# A helical minibinder against an alpha/beta hydrolase fold protein

The starting design was a 64-residue minibinder whose three helices lay against a largely helical surface of an alpha/beta hydrolase fold protein. All structures here were modelled, so every effect on binding is a prediction rather than a measurement.

Target sequence: MTVDFHETRREVSTPSGTLRYHEAGDGPPLLLLHGSGPGVTGWRNFRGNLDVFARHFRCLVLEFPGFGVSDDFGGHPMVDAQGAAVQFVDALGLERVDVIGNSMGGGVGINFAIKHPSRIGKLVTIGGIGTNIFSPGPSEGIRLLQEFTEEPTRQRLIDWLRSMVYHQALVTEQLIEERWELATDPETLSAARRMYGKAAFAAMMEMMRHADVPMPWATMHKVAAPTLLTWGRDDRVSPLDMALVPMRTIPNAELHVFPNCGHWVMIEAKAAFERTVLAFLTQTDA

Starting binder: MTEQDKEDREFMAKLHEKFKNNPEFREVEKAYLKGFGDIDPDSILTPEQFYKVYYPLYLMMRYF

Computed backbone of the complex, before any changes:
Amino acid sequence: MTVDFHETRREVSTPSGTLRYHEAGDGPPLLLLHGSGPGVTGWRNFRGNLDVFARHFRCLVLEFPGFGVSDDFGGHPMVDAQGAAVQFVDALGLERVDVIGNSMGGGVGINFAIKHPSRIGKLVTIGGIGTNIFSPGPSEGIRLLQEFTEEPTRQRLIDWLRSMVYHQALVTEQLIEERWELATDPETLSAARRMYGKAAFAAMMEMMRHADVPMPWATMHKVAAPTLLTWGRDDRVSPLDMALVPMRTIPNAELHVFPNCGHWVMIEAKAAFERTVLAFLTQTDA
Amino acid sequence: MTEQDKEDREFMAKLHEKFKNNPEFREVEKAYLKGFGDIDPDSILTPEQFYKVYYPLYLMMRYF
């Protein structure tokens, strides 16, 4: 099955604005939630996986507000993404969905599962959640992204893109040129600074130093959904030690780590990722 | 409003009370608030302003 960008494009009206998405396949609904890198889209994250997943699921690749072709909702990207995921499922009349969430999209999926547990079947996450135990904060990949978004240069973009993957051949001249155009858009840089900029990160760290309530990541025990955490062994953006807290605290969690693989697991370890995730999503036994 | 939304709001209100007079946090806050066009970086935030500004960062910490 070959999926086409234009033939799969859909849109739906929500109370906060028009959301756009890609739909492929028939069967139980599978919601795919993309990450947060400058210029990212759901299509770019998941287009390569739809041939496999659409054979078993009605795949719904959401383009979060302000990403790809969706309308901007005007708020903070993380808050808007969380609201959009719920409004999207409601607007399509879906009572319950399975979820694959990449990085920020994994965080959106976790939050959705905590707030609306009856609406989530199985949850799959791809890196990006949890908290570091021994790796530095910010991680190498986040620091490189910060350096790029604070003062964009082509070399800083290259350094960040190389931090995203284990297999360096994936950082082609074509990828660099494409991401430079998308990532240097002023609105895109402004959003990236609000999420990952030095001032935002310093504020997050200071909040953590002074919190005298459970750490924010400690709410993961509230995820009732069966959960598969996936991770690249060599992820420089969300280092592997980040996985240990969610693995220990989510009651029904499994963890699968792919060797020789960085942050873009669904691309870099494509075949193994698809086999592992499909087996988990289609398993019917306790 | 979900039960988690209520818990998040209560948590954010506690953080606001703790931080509004903390000089170390105020320095970091000023730098962050410069990115907001509708907020005076030198002001002490109202509870609603604090929630609007910092709830997104709290969500980032939960999953990042």
């Amino acid at each position: 099955m070959t999926v086409d960008f234009h033939e799969t494009r859909r849109e739906v009206s929500t109370p906060s604005g028009t959301l756009r998405y890609h739909e492929a396949g028939d069967g139980p609904p599978l919601l795919l939630l993309h990450g947060s890198g400058p210029g990212v889209t759901g299509w770019r994250n998941f287009r390569g996986n739809l041939d496999v997943f659409a054979r078993h699921f009605r795949c719904l690749v959401l383009e979060f507000p302000g990403f790809g072709v969706s309308d901007d909702f005007g708020g903070h990207p993380m808050v808007d993404a969380q609201g959009a995921a719920v409004q999207f499922v409601d607007a399509l009349g879906l009572e319950r969905v399975d979820v694959i969430g990449n990085s920020m999209g994994g965080g959106v999926g976790i939050n959705f599962a905590i707030k609306h547990p009856s609406r989530i079947g199985k949850l799959v996450t791809i890196g990006g959640i949890g908290t570091n135990i021994f790796s530095p904060g910010p991680s190498e990949g986040i620091r490189l992204l910060q350096e790029f978004t604070e003062e964009p240069t082509r070399q800083r973009l290259i350094d960040w893109l190389r931090s995203m993957v284990y297999h360096q051949a994936l950082v082609t001249e074509q990828l660099i040129e494409e991401r430079w155009e998308l990532a240097t858009d002023p609105e895109t840089l402004s959003a990236a600074r609000r999420m990952y900029g030095k001032a935002a990160f310093a504020a997050m760290m200071e909040m953590m130093r002074h919190a005298d309530v459970p750490m924010p990541w400690a709410t993961m025990h509230k995820v009732a959904a069966p959960t598969l955490l996936t991770w690249g062994r060599d992820d420089r953006v969300s280092p592997l030690d980040m996985a240990l807290v969610p693995m220990r605290t989510i009651p029904n969690a499994e963890l699968h780590v792919f060797p020789n693989c960085g942050h873009w697991v669904m691309i870099e370890a494509k075949a193994a990722f698809e086999r592992t995730v499909l087996a988990f999503l289609t398993q019917t036994d306790a | 409003m979900t039960e988690q939304d209520k818990e998040d709001r209560e948590f954010m209100a506690k953080l606001h009370e703790k931080f509004k007079n903390n000089p170390e946090f105020r320095e970091v806050e000023k730098a962050y608030l410069k990115g907001f066009g509708d907020i005076d970086p030198d002001s002490i935030l109202t509870p609603e302003q604090f929630y609007k500004v910092y709830y997104p960062l709290y969500l980032m910490m939960r999953y990042f």

Binder helix 1 formed salt bridges with target K115, D212 and K222, while helix 2 ran along the target from A199 to R209. Helix 3 and the binder's final residue met a methionine-rich region that included target M78, M195, M204 and M207.

## 1. K18F

The prediction for K18F was no real difference in affinity. In helix 1, the lysine had formed a salt bridge with target D212 and a hydrogen bond to the H210 backbone. Phenylalanine kept only the packing against H210. New contacts elsewhere, including binder L15 against target M207, may have offset the loss. K18 was retained.

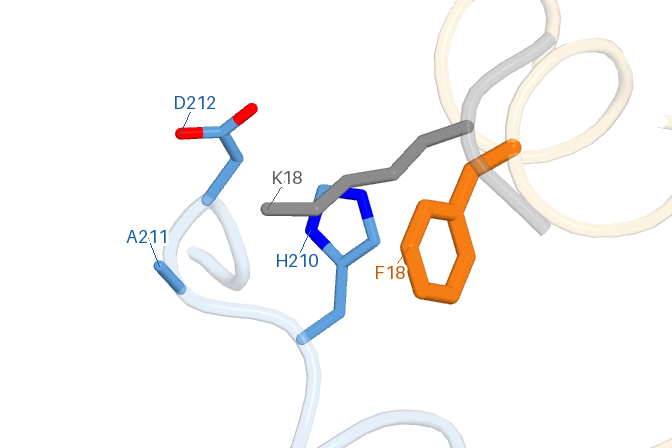
K18F with target H210, A211 and D212, showing the old side chain in gray, the new one in orange and target residues in blue. Each close-up shows one of several predicted models, with close polar atoms joined by dashes; the text goes by what most predictions agree on, which may be fewer bonds.

## 2. Y54F

The interaction between the target and the Y54F variant was predicted to benefit. The helix 3 tyrosine had rested on target M207, whereas phenylalanine only grazed A203 and M207. Elsewhere, binder Y32 gained a hydrogen bond to the target R194 backbone, and binder F36 and L57 met target R194 and A200, respectively. Removing the hydroxyl may have let neighbouring residues settle more favorably. Y54F was carried forward.

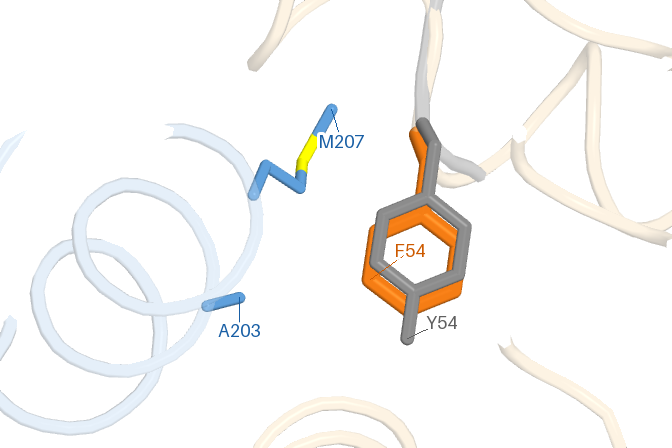
Y54F with target A203 and M207.

## 3. A13L

In the A13L variant, the predicted interaction was greatly weakened. This helix 1 alanine had made no consistent contact with the target, and the candidate could not be placed reliably, so contacts did not explain the result. A13 stayed.

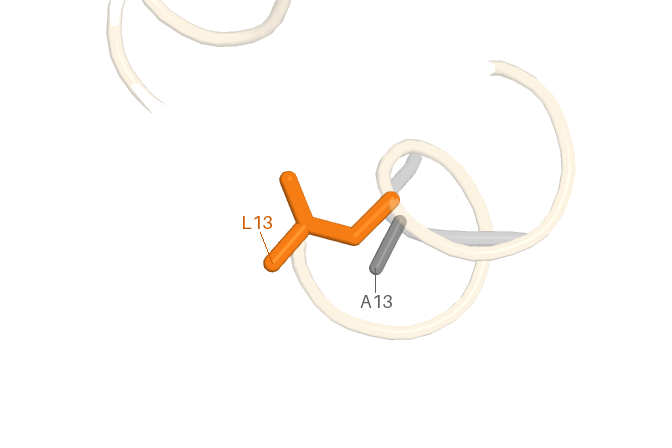
A13L overlaid on the earlier design's pose, with no target residue close enough to draw.

## 4. E24S

With E24S, modelled binding was stronger than in the best design so far. The helix 2 glutamate had paired with target R209 but also sat near the negatively charged E206. Serine gave up the salt bridge and hydrogen-bonded to E206, suggesting that turning repulsion into a polar contact outweighed the loss. E24S was kept alongside Y54F.

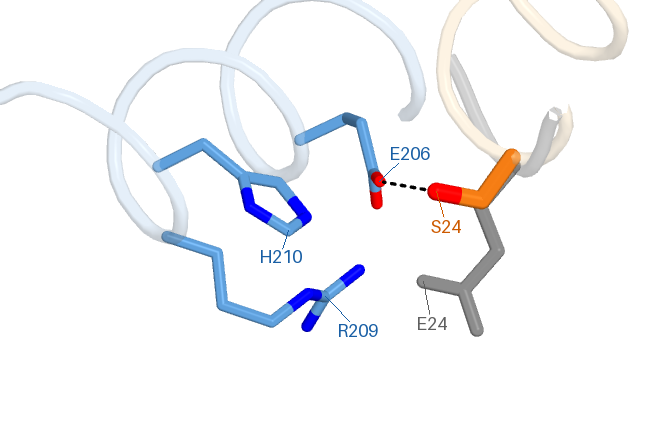
E24S with target E206, R209 and H210.

## 5. P56I

The expected result of P56I was a large loss of affinity. The helix 3 proline had nestled against target H76 and V79, and the isoleucine candidate had no dependable binding arrangement. Proline's compact ring or its effect on the backbone may have mattered to the fit. P56 stayed.

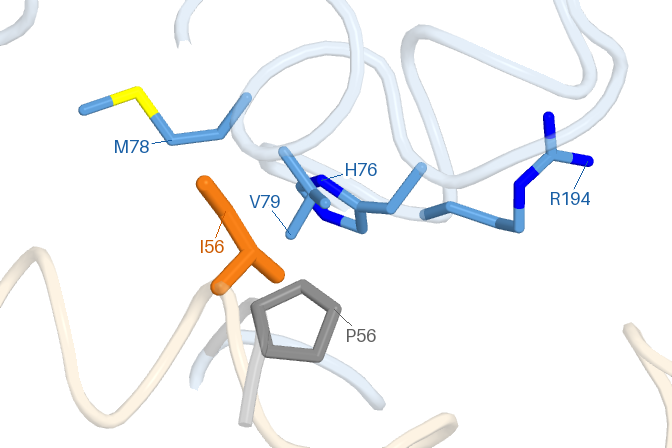
P56I overlaid on the earlier design's pose, with target H76, M78, V79 and R194.

## 6. F64D

The interaction between the target and the F64D variant was predicted to suffer. The binder's terminal phenylalanine had packed against target M104 and Y196. Aspartate merely brushed S103, G128, G130, Y196 and M242, probably sacrificing hydrophobic burial while bringing in an unpaired charge. F64 was retained.

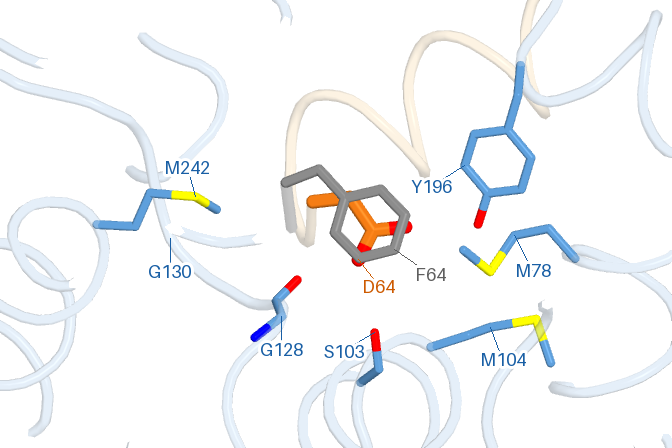
F64D with target residues including S103, M104, Y196 and M242.

## 7. L57A

In the L57A variant, the computed interaction was sharply weakened. Leucine had reached from helix 3 to target A200 and M204, whereas alanine made only glancing contact with M204 and M207. Binder Y32 also lost its hydrogen bond to the target R194 backbone. A methyl group was probably too small to fill the site, and the substitution was dropped.

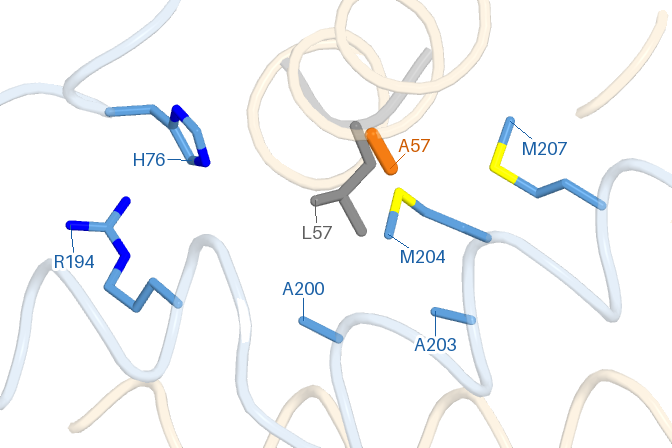
L57A with target residues including R194, A200, M204 and M207.

## 8. M60Y

With M60Y, predicted binding was far weaker than in the best design so far. The helix 3 methionine had lain among target H76, M78, M195 and Y196. Tyrosine kept M78 and Y196 but exchanged the others for F201 and M204. Its rigid ring may have been unable to follow a space that suited flexible methionine. M60 stayed.

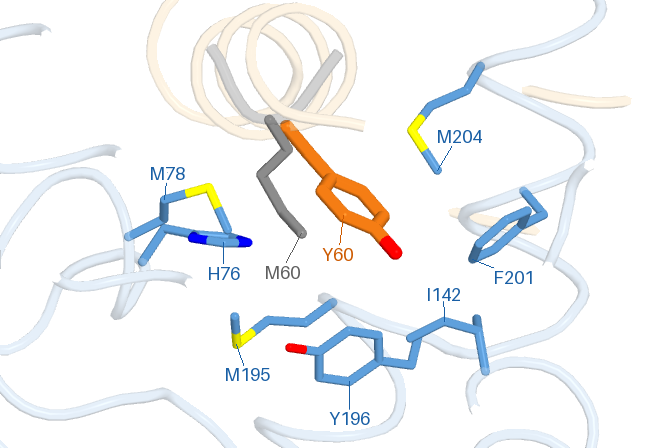
M60Y with target residues including H76, M78, M195, Y196 and F201.

## 9. F19Y

The prediction for F19Y was a loss of affinity. This helix 1 ring still lay against target M207 and H210, and its new hydroxyl hydrogen-bonded to the M207 and A211 backbones. The contacts alone did not explain the decline, although stripping water from the hydroxyl may have cost more than those bonds returned. F19 was retained.

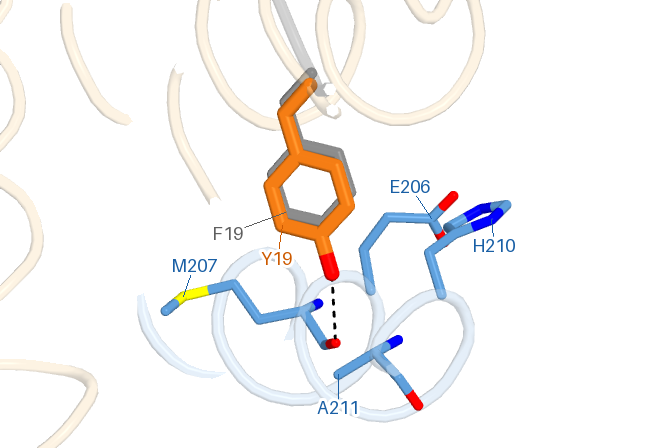
F19Y with target E206, M207, H210 and A211.

## 10. F25V

The interaction between the target and the F25V variant was expected to suffer. In helix 2, phenylalanine had covered target E206 and M207. Valine touched H210 instead, and binder S24 lost its hydrogen bond to target E206. The large ring probably helped hold this helix in position. F25 stayed.

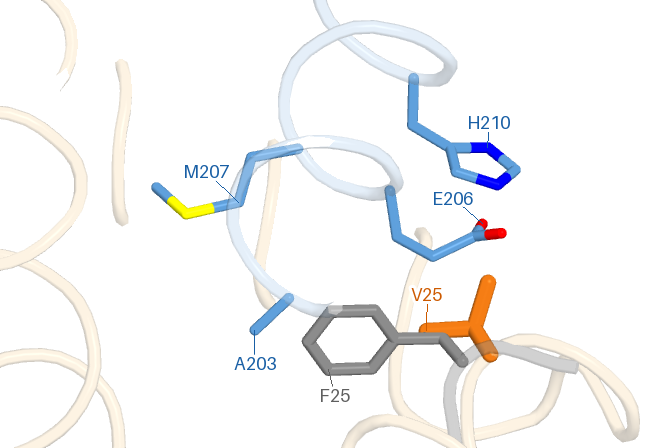
F25V with target A203, E206, M207 and H210.

## 11. L57V

In the L57V variant, the modelled interaction was greatly weakened. Valine met target A203, M204 and M207 but lost leucine's contact with A200. Together with the alanine result, this suggested that the site depended on leucine's reach and shape as well as its hydrophobicity. The candidate was set aside.

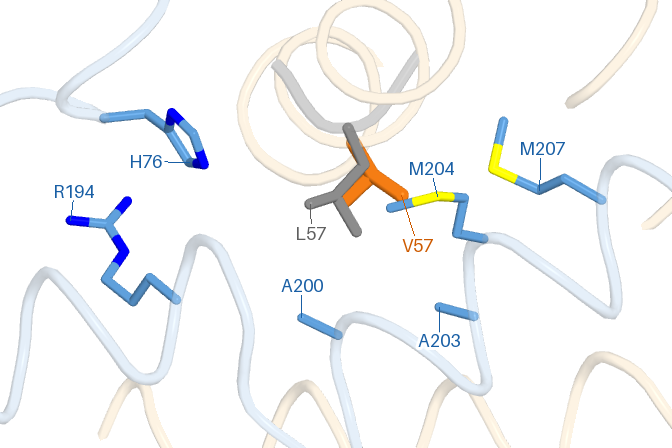
L57V with target residues including A200, A203, M204 and M207.

## 12. L57N

With L57N, computed binding was much weaker than in the best design so far. Asparagine touched target M204 but not A200, and binder Y32 lost its hydrogen bond to target R194. Although branched much like leucine, the polar side chain probably suited this nonpolar patch poorly. L57 remained.

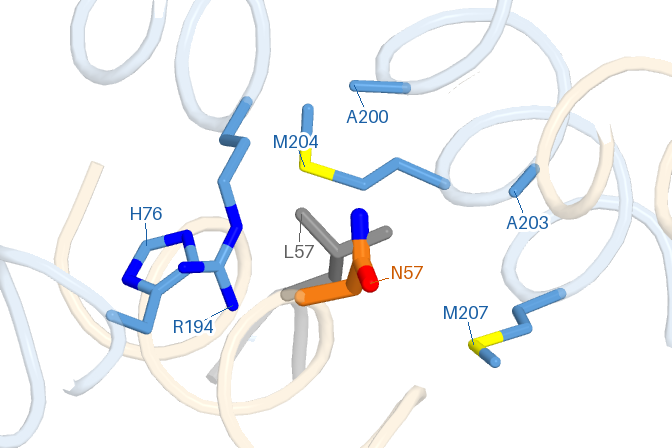
L57N with target residues including R194, A200 and M204.

## 13. R62M

The expected result of R62M was a gain in affinity. Near the end of helix 3, arginine had hydrogen-bonded to target N111 and leaned on P216. Methionine lost that bond but kept P216, added packing against I129 and M220, and made a main-chain hydrogen bond with the G130 backbone. An uncharged, flexible chain apparently suited these hydrophobic neighbours better.

Contacts also shifted elsewhere: binder D8 gained a salt bridge with target K115, and binder Y58 bonded to the target P214 backbone, while binder L57 lost contact with target M204. R62M was carried forward.

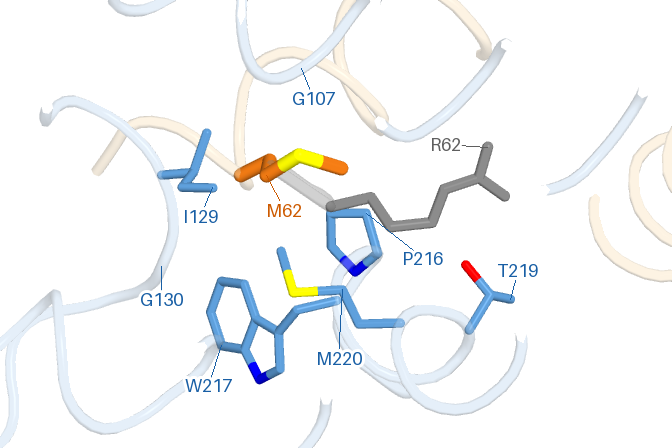
R62M with target residues including I129, G130, P216 and M220.

## 14. V28A

The interaction between the target and the V28A variant was predicted to be essentially unaffected. The helix 2 valine had touched target A202, A203 and E206, and alanine kept only E206. Either the lost contacts contributed little, or new ones, such as binder F11 and K14 against target V213, compensated. V28 was retained.

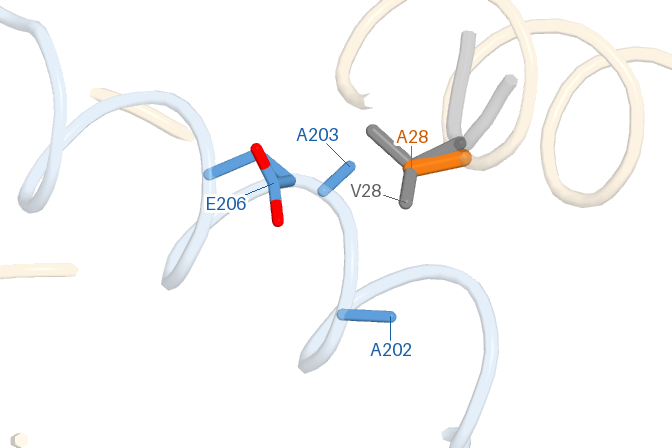
V28A with target A202, A203 and E206.

## 15. P56W

In the P56W variant, the predicted interaction was severely weakened. Tryptophan kept proline's contact with target H76, lost V79 and reached M78, R194 and M195. Meanwhile, binder L59 and M60 lost their respective contacts with target M78 and H76. As with isoleucine, a bulkier replacement for proline may have disturbed the seating of helix 3. P56 stayed.

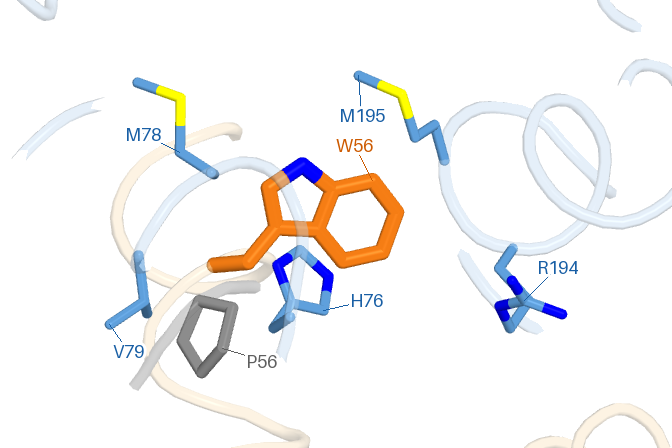
P56W with target H76, M78, V79, R194 and M195.

## 16. F25K

With F25K, expected binding was far weaker than in the best design so far. Phenylalanine had rested against target E206 and M207, but the lysine candidate's placement was too uncertain to assign contacts. As with valine, losing the broad nonpolar ring was a plausible cause, despite the nearby negative charge of E206. F25 remained.

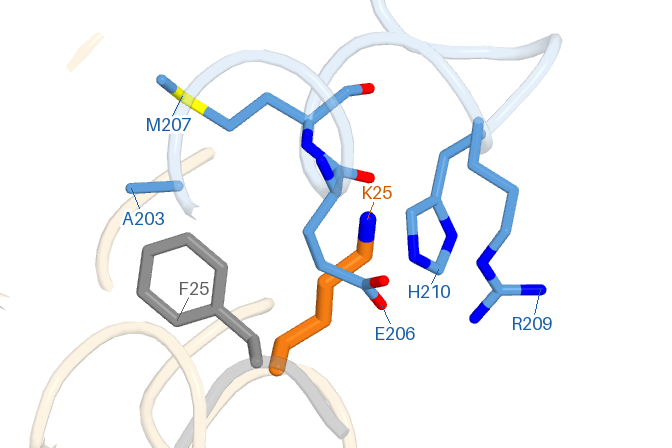
F25K overlaid on the earlier design's pose, with target A203, E206, M207, R209 and H210.

## 17. Y63F

The prediction for Y63F was a gain in affinity. At the end of helix 3, tyrosine had contacted target M78, M104, G107, G128 and I129 and hydrogen-bonded to the M104 backbone. Phenylalanine lost that bond and exchanged G128 for S103, keeping the remaining packing. The hydroxyl may not have repaid the cost of its burial. Y63F was kept.

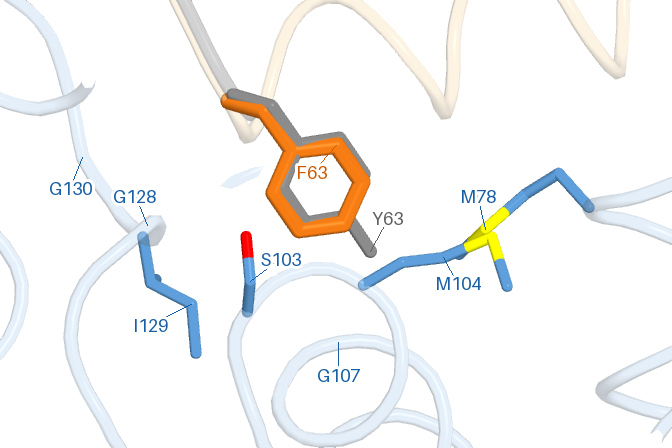
Y63F with target residues including M78, S103, M104, G107 and I129.

## The resulting design

The best design overall carried E24S/Y54F/R62M/Y63F. It was predicted to bind far better than the starting design, and its interface was modelled with confidence.

Final binder: MTEQDKEDREFMAKLHEKFKNNPSFREVEKAYLKGFGDIDPDSILTPEQFYKVFYPLYLMMMFF

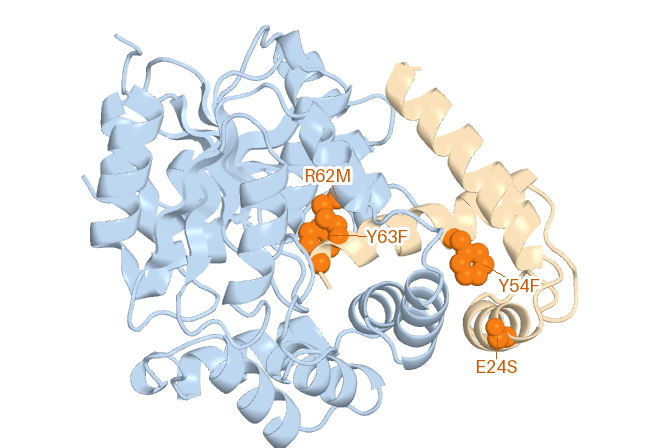
The final complex, with the target in pale blue, the binder in pale orange and the side chains changed by E24S/Y54F/R62M/Y63F as orange spheres.

## What this target wants from a binder

The predictions favored a closely fitted hydrophobic face on binder helix 3 and its tail: compact proline at 56, leucine at 57, flexible methionines at 60 and 62, and phenylalanines at 63 and 64. Binder F19 and F25 supported this face with aromatic packing around target M207. Near target E206, a small, neutral hydrogen-bonding residue was preferred at binder position 24, while positions 18 and 28 each tolerated the substitution tried.

The predictions disfavored extra bulk at binder positions 13, 56 and 60, shorter or polar replacements at 57, and loss of the ring at 25 or 64. Phenylalanine was preferred to tyrosine at 19, 54 and 63, even where the hydroxyl could form a hydrogen bond with the target.